# Fitting a nanobody to a RelE/ParE family toxin

A surface that mixes charged side chains, nonpolar patches and exposed backbone poses a chemical problem: a binder must cover the greasy parts while supplying partners for the polar groups it takes out of water. Here that surface belongs to a type II toxin-antitoxin system RelE/ParE family toxin from Azospirillum, and the binder is a nanobody.

Target sequence: MKQPRWTQPARNDFLGICEWIEQRNPGAAGIVGRKVLDAVERIGGTPRIGRTGRVPGTRELVVPGLPYIIVYLIDGDGTDDAVAILRIIHGAMRWPDE

Starting nanobody: EVQLLESGGGEVQPGGSLRLSCAASGFTLSRYTMSWYRQAPGKQREWVSTIDYLGSTNYAESVKGRFTISRDNAKNTLYLQMSSLRAEDTAVYYCAKTVHHVSKDGLRIHIYWGQGTLVTVKP

Modelled complex:
Amino acid sequence: MKQPRWTQPARNDFLGICEWIEQRNPGAAGIVGRKVLDAVERIGGTPRIGRTGRVPGTRELVVPGLPYIIVYLIDGDGTDDAVAILRIIHGAMRWPDE
Amino acid sequence: EVQLLESGGGEVQPGGSLRLSCAASGFTLSRYTMSWYRQAPGKQREWVSTIDYLGSTNYAESVKGRFTISRDNAKNTLYLQMSSLRAEDTAVYYCAKTVHHVSKDGLRIHIYWGQGTLVTVKP
């Protein structure tokens, strides 16, 4: 499995999380960012690791030790297909709100 | 053209069982995420259960342990086995095909609906 694809909403989520943490606790954003990226790498290596998601067909992985959930989709028929990272949400956030 | 034809609804006593079927045509059912939804009179349509194209299943909390989603790929048919039925399960049940469109702008979902089959749980 190659690197997961990132949608723009997922990139925006990631950057927003890191910026918010840096403003509150300088130095912690790097640690949190690394943990999120490590979780994304785990999804890329083992796409079925996440639980079935609230949106039919999606999957969700809780970032270990953090209140963040990576929402993703395995694109294709489940063989060597690419993973798409859709969102990175806080566990209390409503998703999807649409 | 996508067609979804539900059947197997009817009247049943509390605690009874029914098996709903959804015959799919115009596409290969096993390549898509398939779901059951239901709509009680005066209420919003609600999700019941999903089987994804990888075979993983999920259920609404209100039906977990009582309902089982399955498929028969040779017959291109989706099933919902319902047991321990309760009055609150009374609804029109809909088969649904979910198509995911992923782009740089995110996920878009299109849902194809069947006509529905009525399940009535009588006192």

All structures and shifts in binding come from a computer model's assessment of predicted interfaces, and none is measured. Numbering is sequential along each chain and follows no antibody scheme. Each variant makes one change to the running best, initially the starting nanobody, and is compared with it.

## 1. L54W

L54, in the nanobody's CDR2 loop, rests against target R48 and I74. What happens when it becomes tryptophan?

The variant is predicted to bind far worse, and leucine stays. No reliable binding arrangement emerges, possibly because the double ring is too bulky for the space beside those two residues.

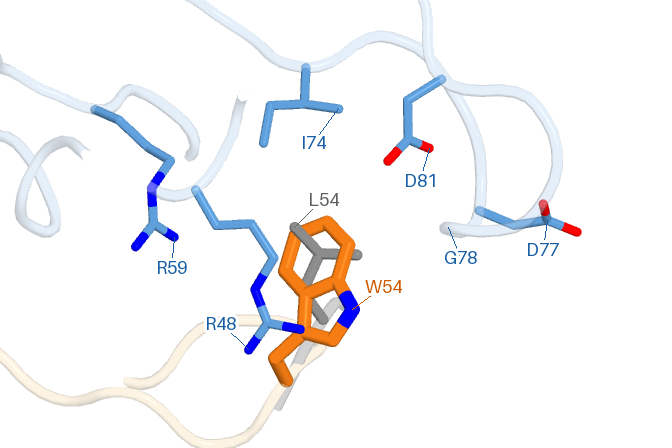
L54W is shown with the old side chain in gray, the new one in orange and target residues, including R48, R59 and I74, in blue. Dashes in these pictures mark polar contacts in a single prediction; the discussion ignores those that don't recur across predictions.

## 2. H100T

H100 in CDR3 hydrogen-bonds to the backbone of target P56 and lies against target G57 and L73. How does threonine fare in its place?

It ranks far lower and is dropped. The model cannot place this variant with confidence. Threonine can form hydrogen bonds, but its short, branched side chain probably cannot reproduce the reach and flat face of histidine.

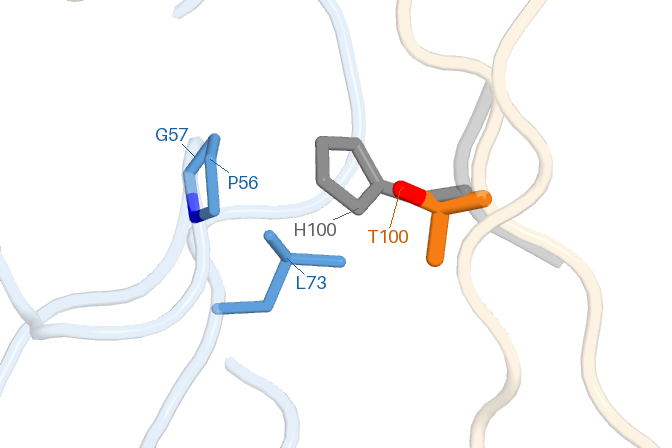
H100T is laid onto the earlier design's pose beside target P56, G57 and L73.

## 3. S35A

S35 in CDR1 only grazes target P56. What follows when alanine removes its hydroxyl?

Predicted binding is greatly reduced, so serine remains. The complex becomes uncertain, which so faint a contact does not explain. The hydroxyl may support the nanobody's own structure.

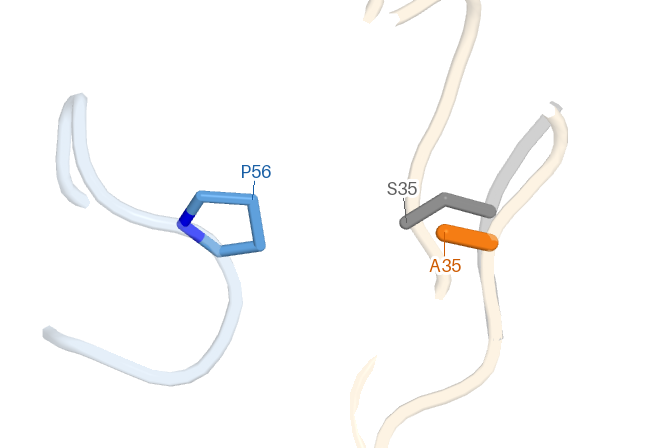
S35A appears next to target P56.

## 4. Y53K

Y53 in CDR2 hydrogen-bonds to the backbone of target I74 and G76 and also leans on G76. How does lysine compare?

The calculation favors it, and Y53K enters the running best. Lysine keeps the hydrogen bonds to both residues while giving up the packing. Its flexible chain and charged amino group may suit backbone carbonyls better than a hydroxyl on a rigid ring does.

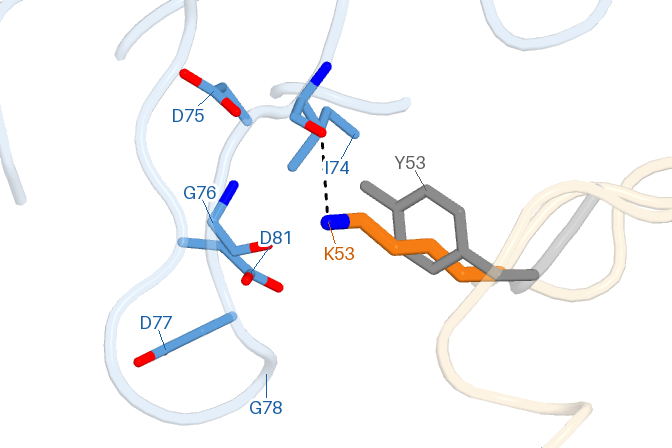
Y53K is drawn with target I74, G76, D77 and their neighbors.

## 5. L107Y

L107 in CDR3 makes a nonpolar contact with target L86. What does tyrosine do here?

This variant ranks far lower and is set aside. It has no dependable modelled complex. A long, rigid ring with a polar tip may fit poorly where two leucines meet.

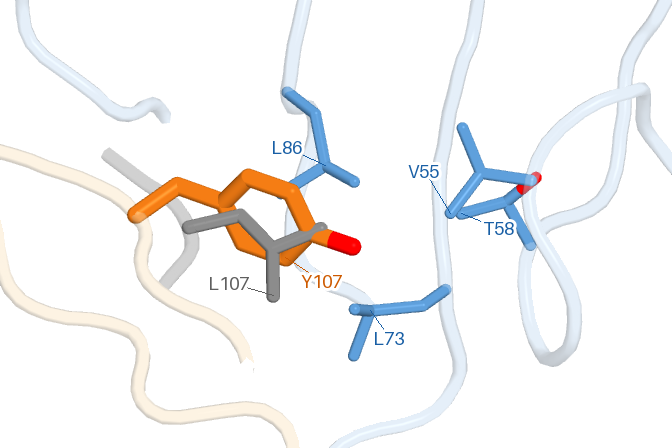
L107Y is shown among target V55, T58, L73 and L86.

## 6. L107F

Phenylalanine offers the ring without the hydroxyl. What if it replaces the nanobody's L107 against target L86?

It is strongly disfavored by the calculation, and leucine is kept. Placement is again uncertain. Since both aromatic residues fare badly, ring size or shape is a likelier obstacle than the hydroxyl.

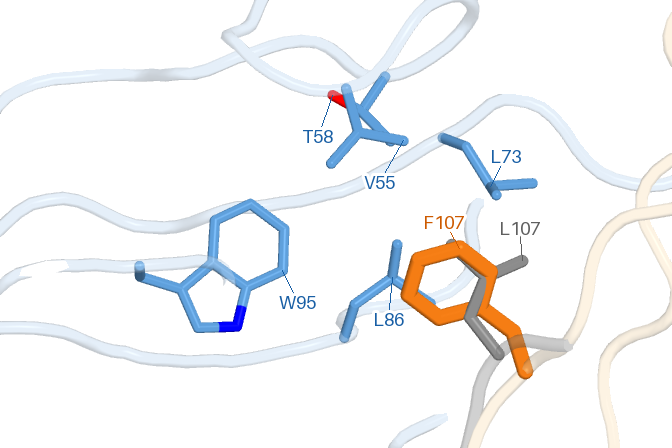
L107F appears with target L73, L86, W95 and nearby residues.

## 7. T33Y

T33 in CDR1 sits against P56 and G57 in a target loop. How does the design respond to tyrosine?

Predicted binding drops sharply, so threonine stays. No convincing docked arrangement remains. The target loop probably approaches too closely to leave room for a large ring.

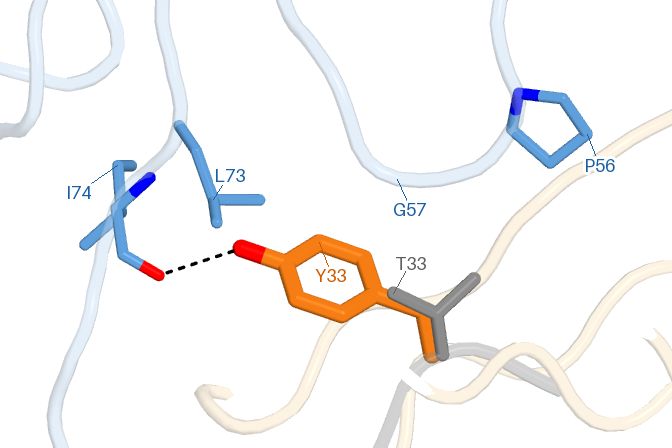
T33Y is shown beside target P56, G57, L73 and I74.

## 8. D52Y

D52 in CDR2 forms a salt bridge with target R59. What is the effect of tyrosine at this position?

The variant is predicted to bind far worse, and aspartate is retained. The model finds no trustworthy pose. Losing the charge pair is a plausible cause, though the added bulk may also contribute.

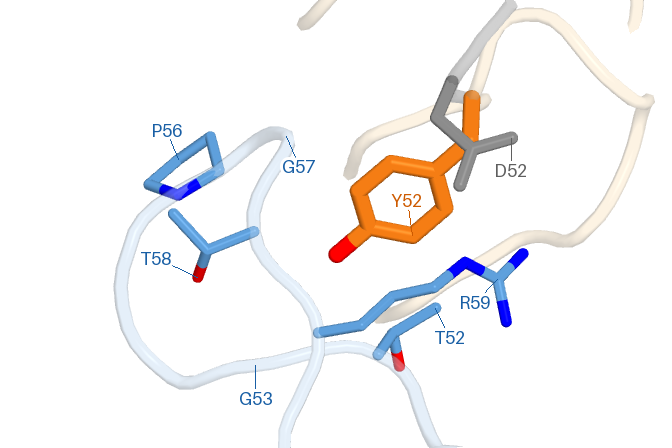
D52Y is overlaid on the earlier design's pose near target T52, P56 and R59.

## 9. L54F

In the running best, nanobody L54 touches target R48 and I74, and its backbone hydrogen-bonds to R48. Where does phenylalanine rank?

It ranks higher, and L54F is carried forward. The ring lies against the same two residues, although the backbone hydrogen bond is no longer seen. A single ring may fill this space more fully than leucine, while tryptophan's double ring exceeds it.

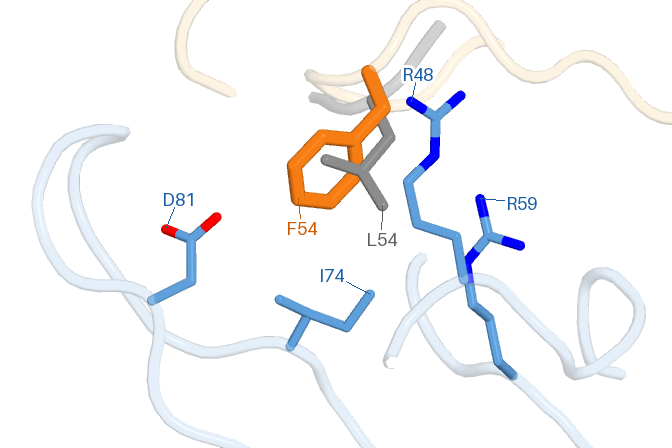
L54F is drawn with target R48, R59, I74 and D81.

## 10. H100K

The nanobody's H100 still bonds to the backbone of target P56 and contacts G57 and L73. What happens with lysine, another hydrogen-bond donor?

The calculation strongly disfavors it, leaving histidine in place. The variant cannot be positioned reliably. A donor alone seems insufficient, perhaps because the compact ring provides packing and bond geometry together.

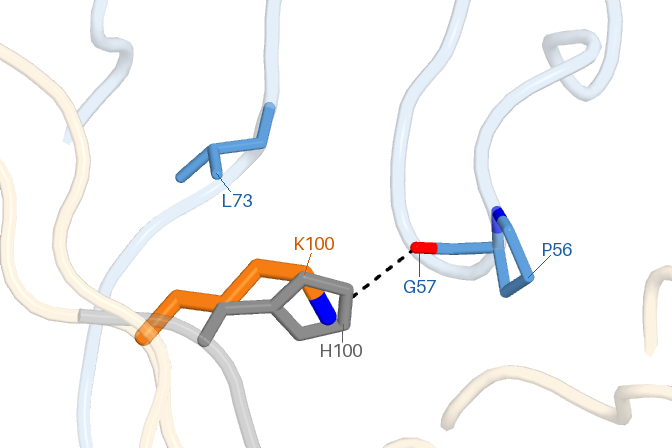
H100K appears beside target P56, G57 and L73.

## 11. G106L

G106 in CDR3 brushes target T7 and P9. What comes of giving it a leucine side chain?

Predicted binding is much reduced, and the change is discarded. No well-defined complex results. Leucine may crowd the target, or the loop may need a backbone shape that glycine adopts most easily.

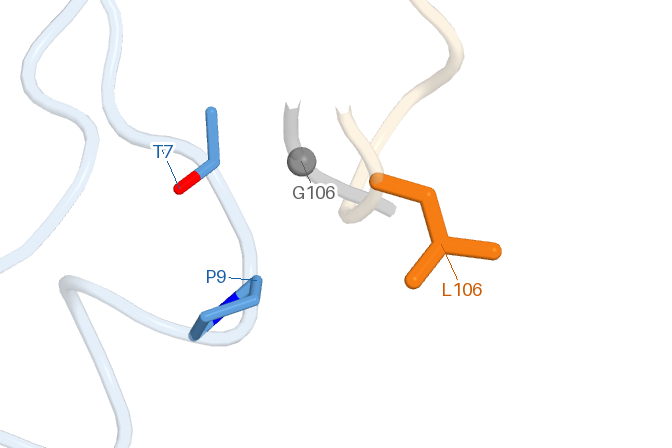
G106L is laid onto the earlier design's pose near target T7 and P9.

## 12. G106S

Serine is a much smaller addition to the nanobody's G106, at the same light contact with target T7 and P9. How does it fare?

It too ranks far lower, so glycine stays. The binding arrangement is again unresolved. This suggests a need for glycine's backbone freedom, or a space too tight for even a small side chain.

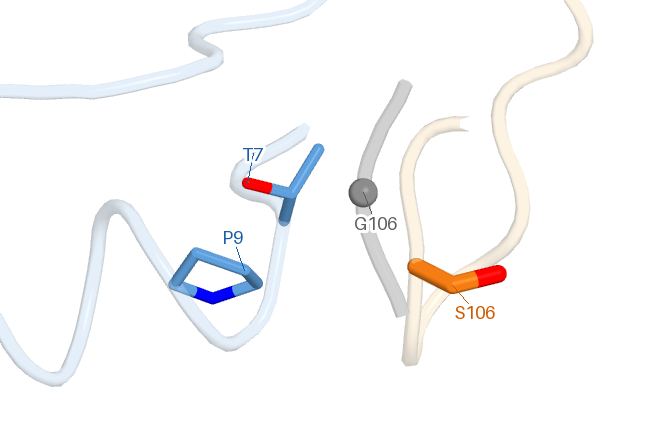
G106S is shown with target T7 and P9.

## 13. S56D

S56 in CDR2 hydrogen-bonds to target R59. What does a change to aspartate bring?

Predicted binding is improved, and S56D joins the running best. The carboxylate forms salt bridges with both R48 and R59 of the target. A negative charge probably complements these neighboring arginines better than a neutral hydroxyl can.

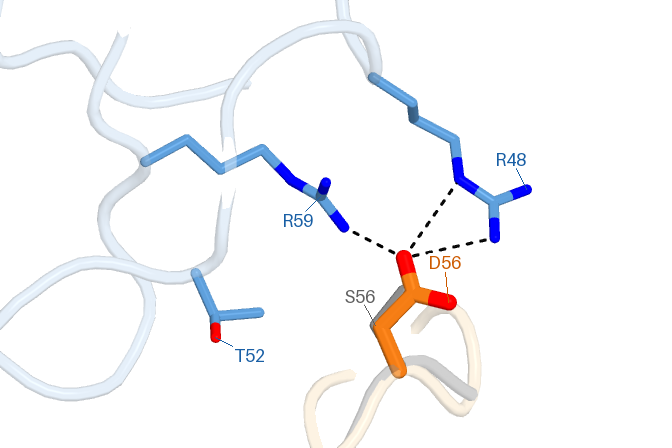
S56D is drawn with target R48, T52 and R59.

## 14. T50Y

T50 in CDR2 rests on target P56. How does the larger tyrosine compare?

The variant is predicted to bind better and becomes the running best. Y50 keeps the contact with target P56, extends to T52 and hydrogen-bonds to the backbone of G53. There appears to be room here for a residue that both covers the loop and satisfies one of its polar groups.

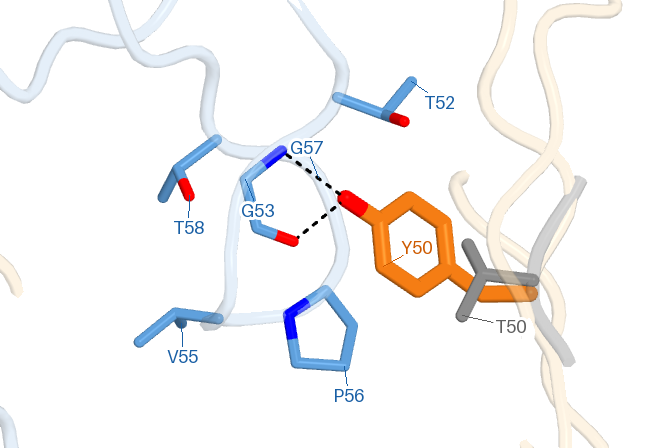
T50Y appears along the target loop containing T52, G53 and P56.

## 15. D105N

D105 in CDR3 makes only glancing contact with target P9. What happens when asparagine removes its charge?

Predicted binding is essentially unchanged, and the running best keeps aspartate. Asparagine makes the same faint contact, suggesting that this charge contributes little.

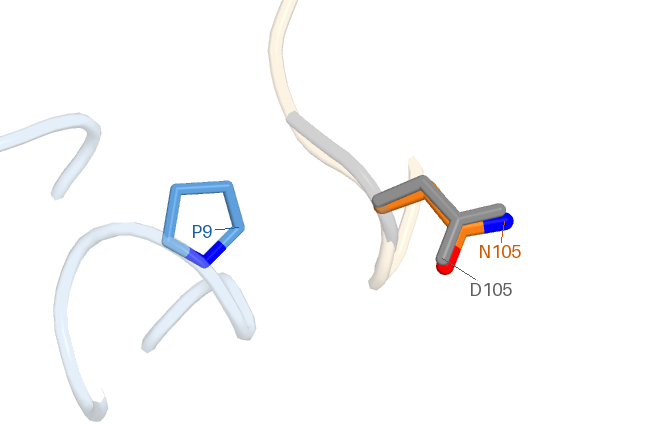
D105N is shown near target P9.

## 16. K104S

K104 in CDR3 shares a backbone-to-backbone hydrogen bond with target Q8. What is the result of shortening it to serine?

The two designs rank about equally, so lysine stays. Serine preserves the hydrogen bond. Because that bond joins the main chains, the side chain probably matters little to it.

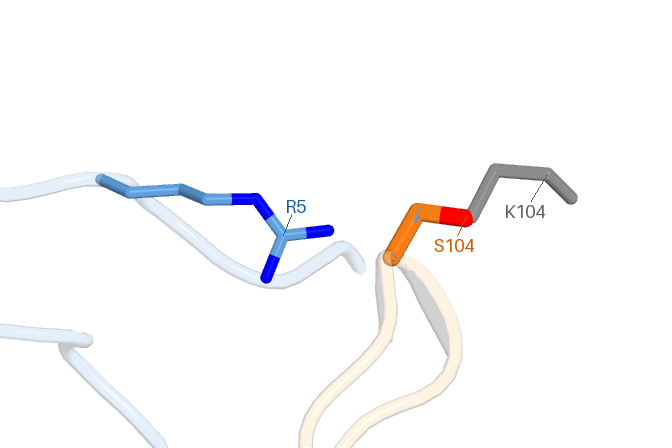
K104S is drawn with target R5.

## 17. S35R

The nanobody's S35 lies just within reach of target P56. How does the long, charged arginine do here?

It is predicted to bind far worse and is not kept. Arginine does press against target P56, so the added contact does not explain the outcome. Together with S35A, this suggests a confined position suited to a small polar residue.

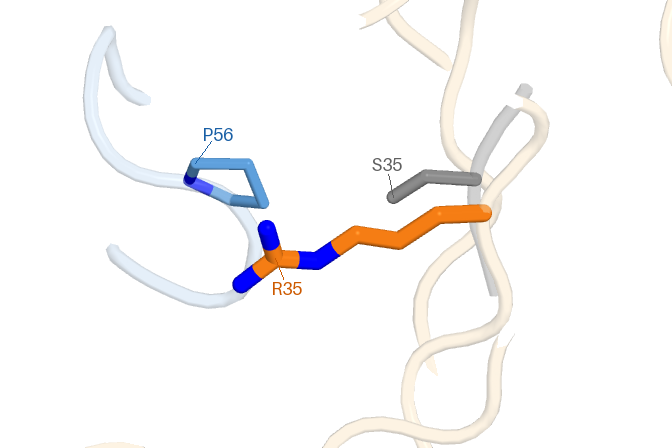
S35R appears beside target P56.

## 18. N58S

N58 in CDR2 now hydrogen-bonds to the backbone of target T52 and G53 and lies against T52. What follows a change to serine?

Predicted binding stays about level, and asparagine is retained. Serine loses those hydrogen bonds and only skims target T52. The bonds may bring little net gain, since the same groups could otherwise bond to water.

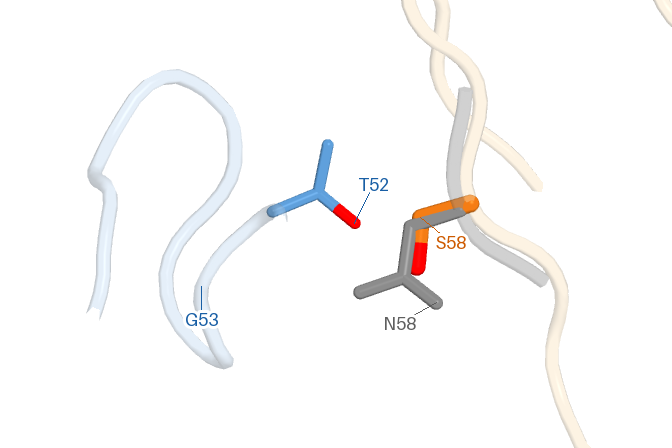
N58S is shown with target T52 and G53.

## 19. H100G

Glycine removes the side chain of the nanobody's H100, which meets target P56, G57 and L73. Where does this variant rank?

It ranks lower, and histidine stays. G100 makes no lasting contact with the target, while nanobody V102 gains one with target L73. That partial replacement may explain why the loss is milder than with threonine or lysine, although those were tested in earlier designs.

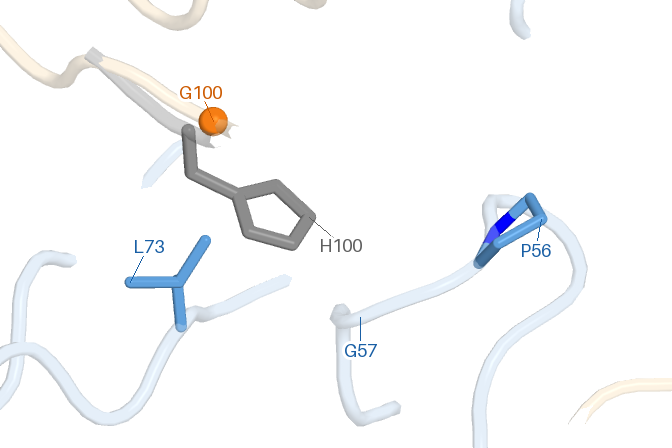
H100G is drawn with target P56, G57 and L73.

## The resulting design

The best design overall is variant 14, which carries T50Y, Y53K, L54F and S56D, all in CDR2. It is predicted to bind far better than the start, and its interface is modelled with confidence.

Final nanobody: EVQLLESGGGEVQPGGSLRLSCAASGFTLSRYTMSWYRQAPGKQREWVSYIDKFGDTNYAESVKGRFTISRDNAKNTLYLQMSSLRAEDTAVYYCAKTVHHVSKDGLRIHIYWGQGTLVTVKP

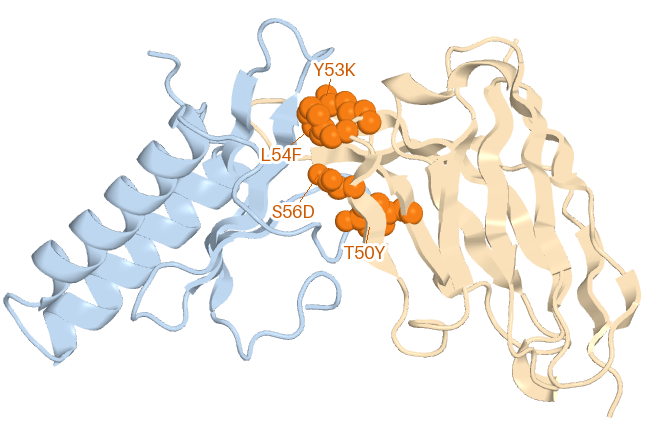
The final complex shows the target in pale blue and the nanobody in pale orange, with the side chains from T50Y, Y53K, L54F and S56D as orange spheres.

## What this target wants from a binder

In CDR2, the predictions favor acidic residues facing the target's arginines: D52 pairs with target R59, and D56 with both R48 and R59. They also favor single aromatic rings at two places, F54 against target R48 and I74, and Y50 along the target loop from T52 to P56. Exposed target backbone is well served by nanobody K53 at I74 and G76, and by nanobody H100 at P56.

Around these contacts, the calculation prefers the nanobody's compact T33, small polar S35, flexible G106 and aliphatic L107. It is largely indifferent to the changes tried at 58, 104 and 105. Nanobody R31 pairs with target D77, and nanobody V102 touches target L86, but neither position is varied, so their importance is unknown.

The predictions argue against aromatic rings at nanobody positions 33, 52 and 107, tryptophan at 54, and every replacement tried for S35, G106 or H100. Added bulk is favored only where there seems to be room for it, and a residue that scarcely meets the target is not necessarily free to change.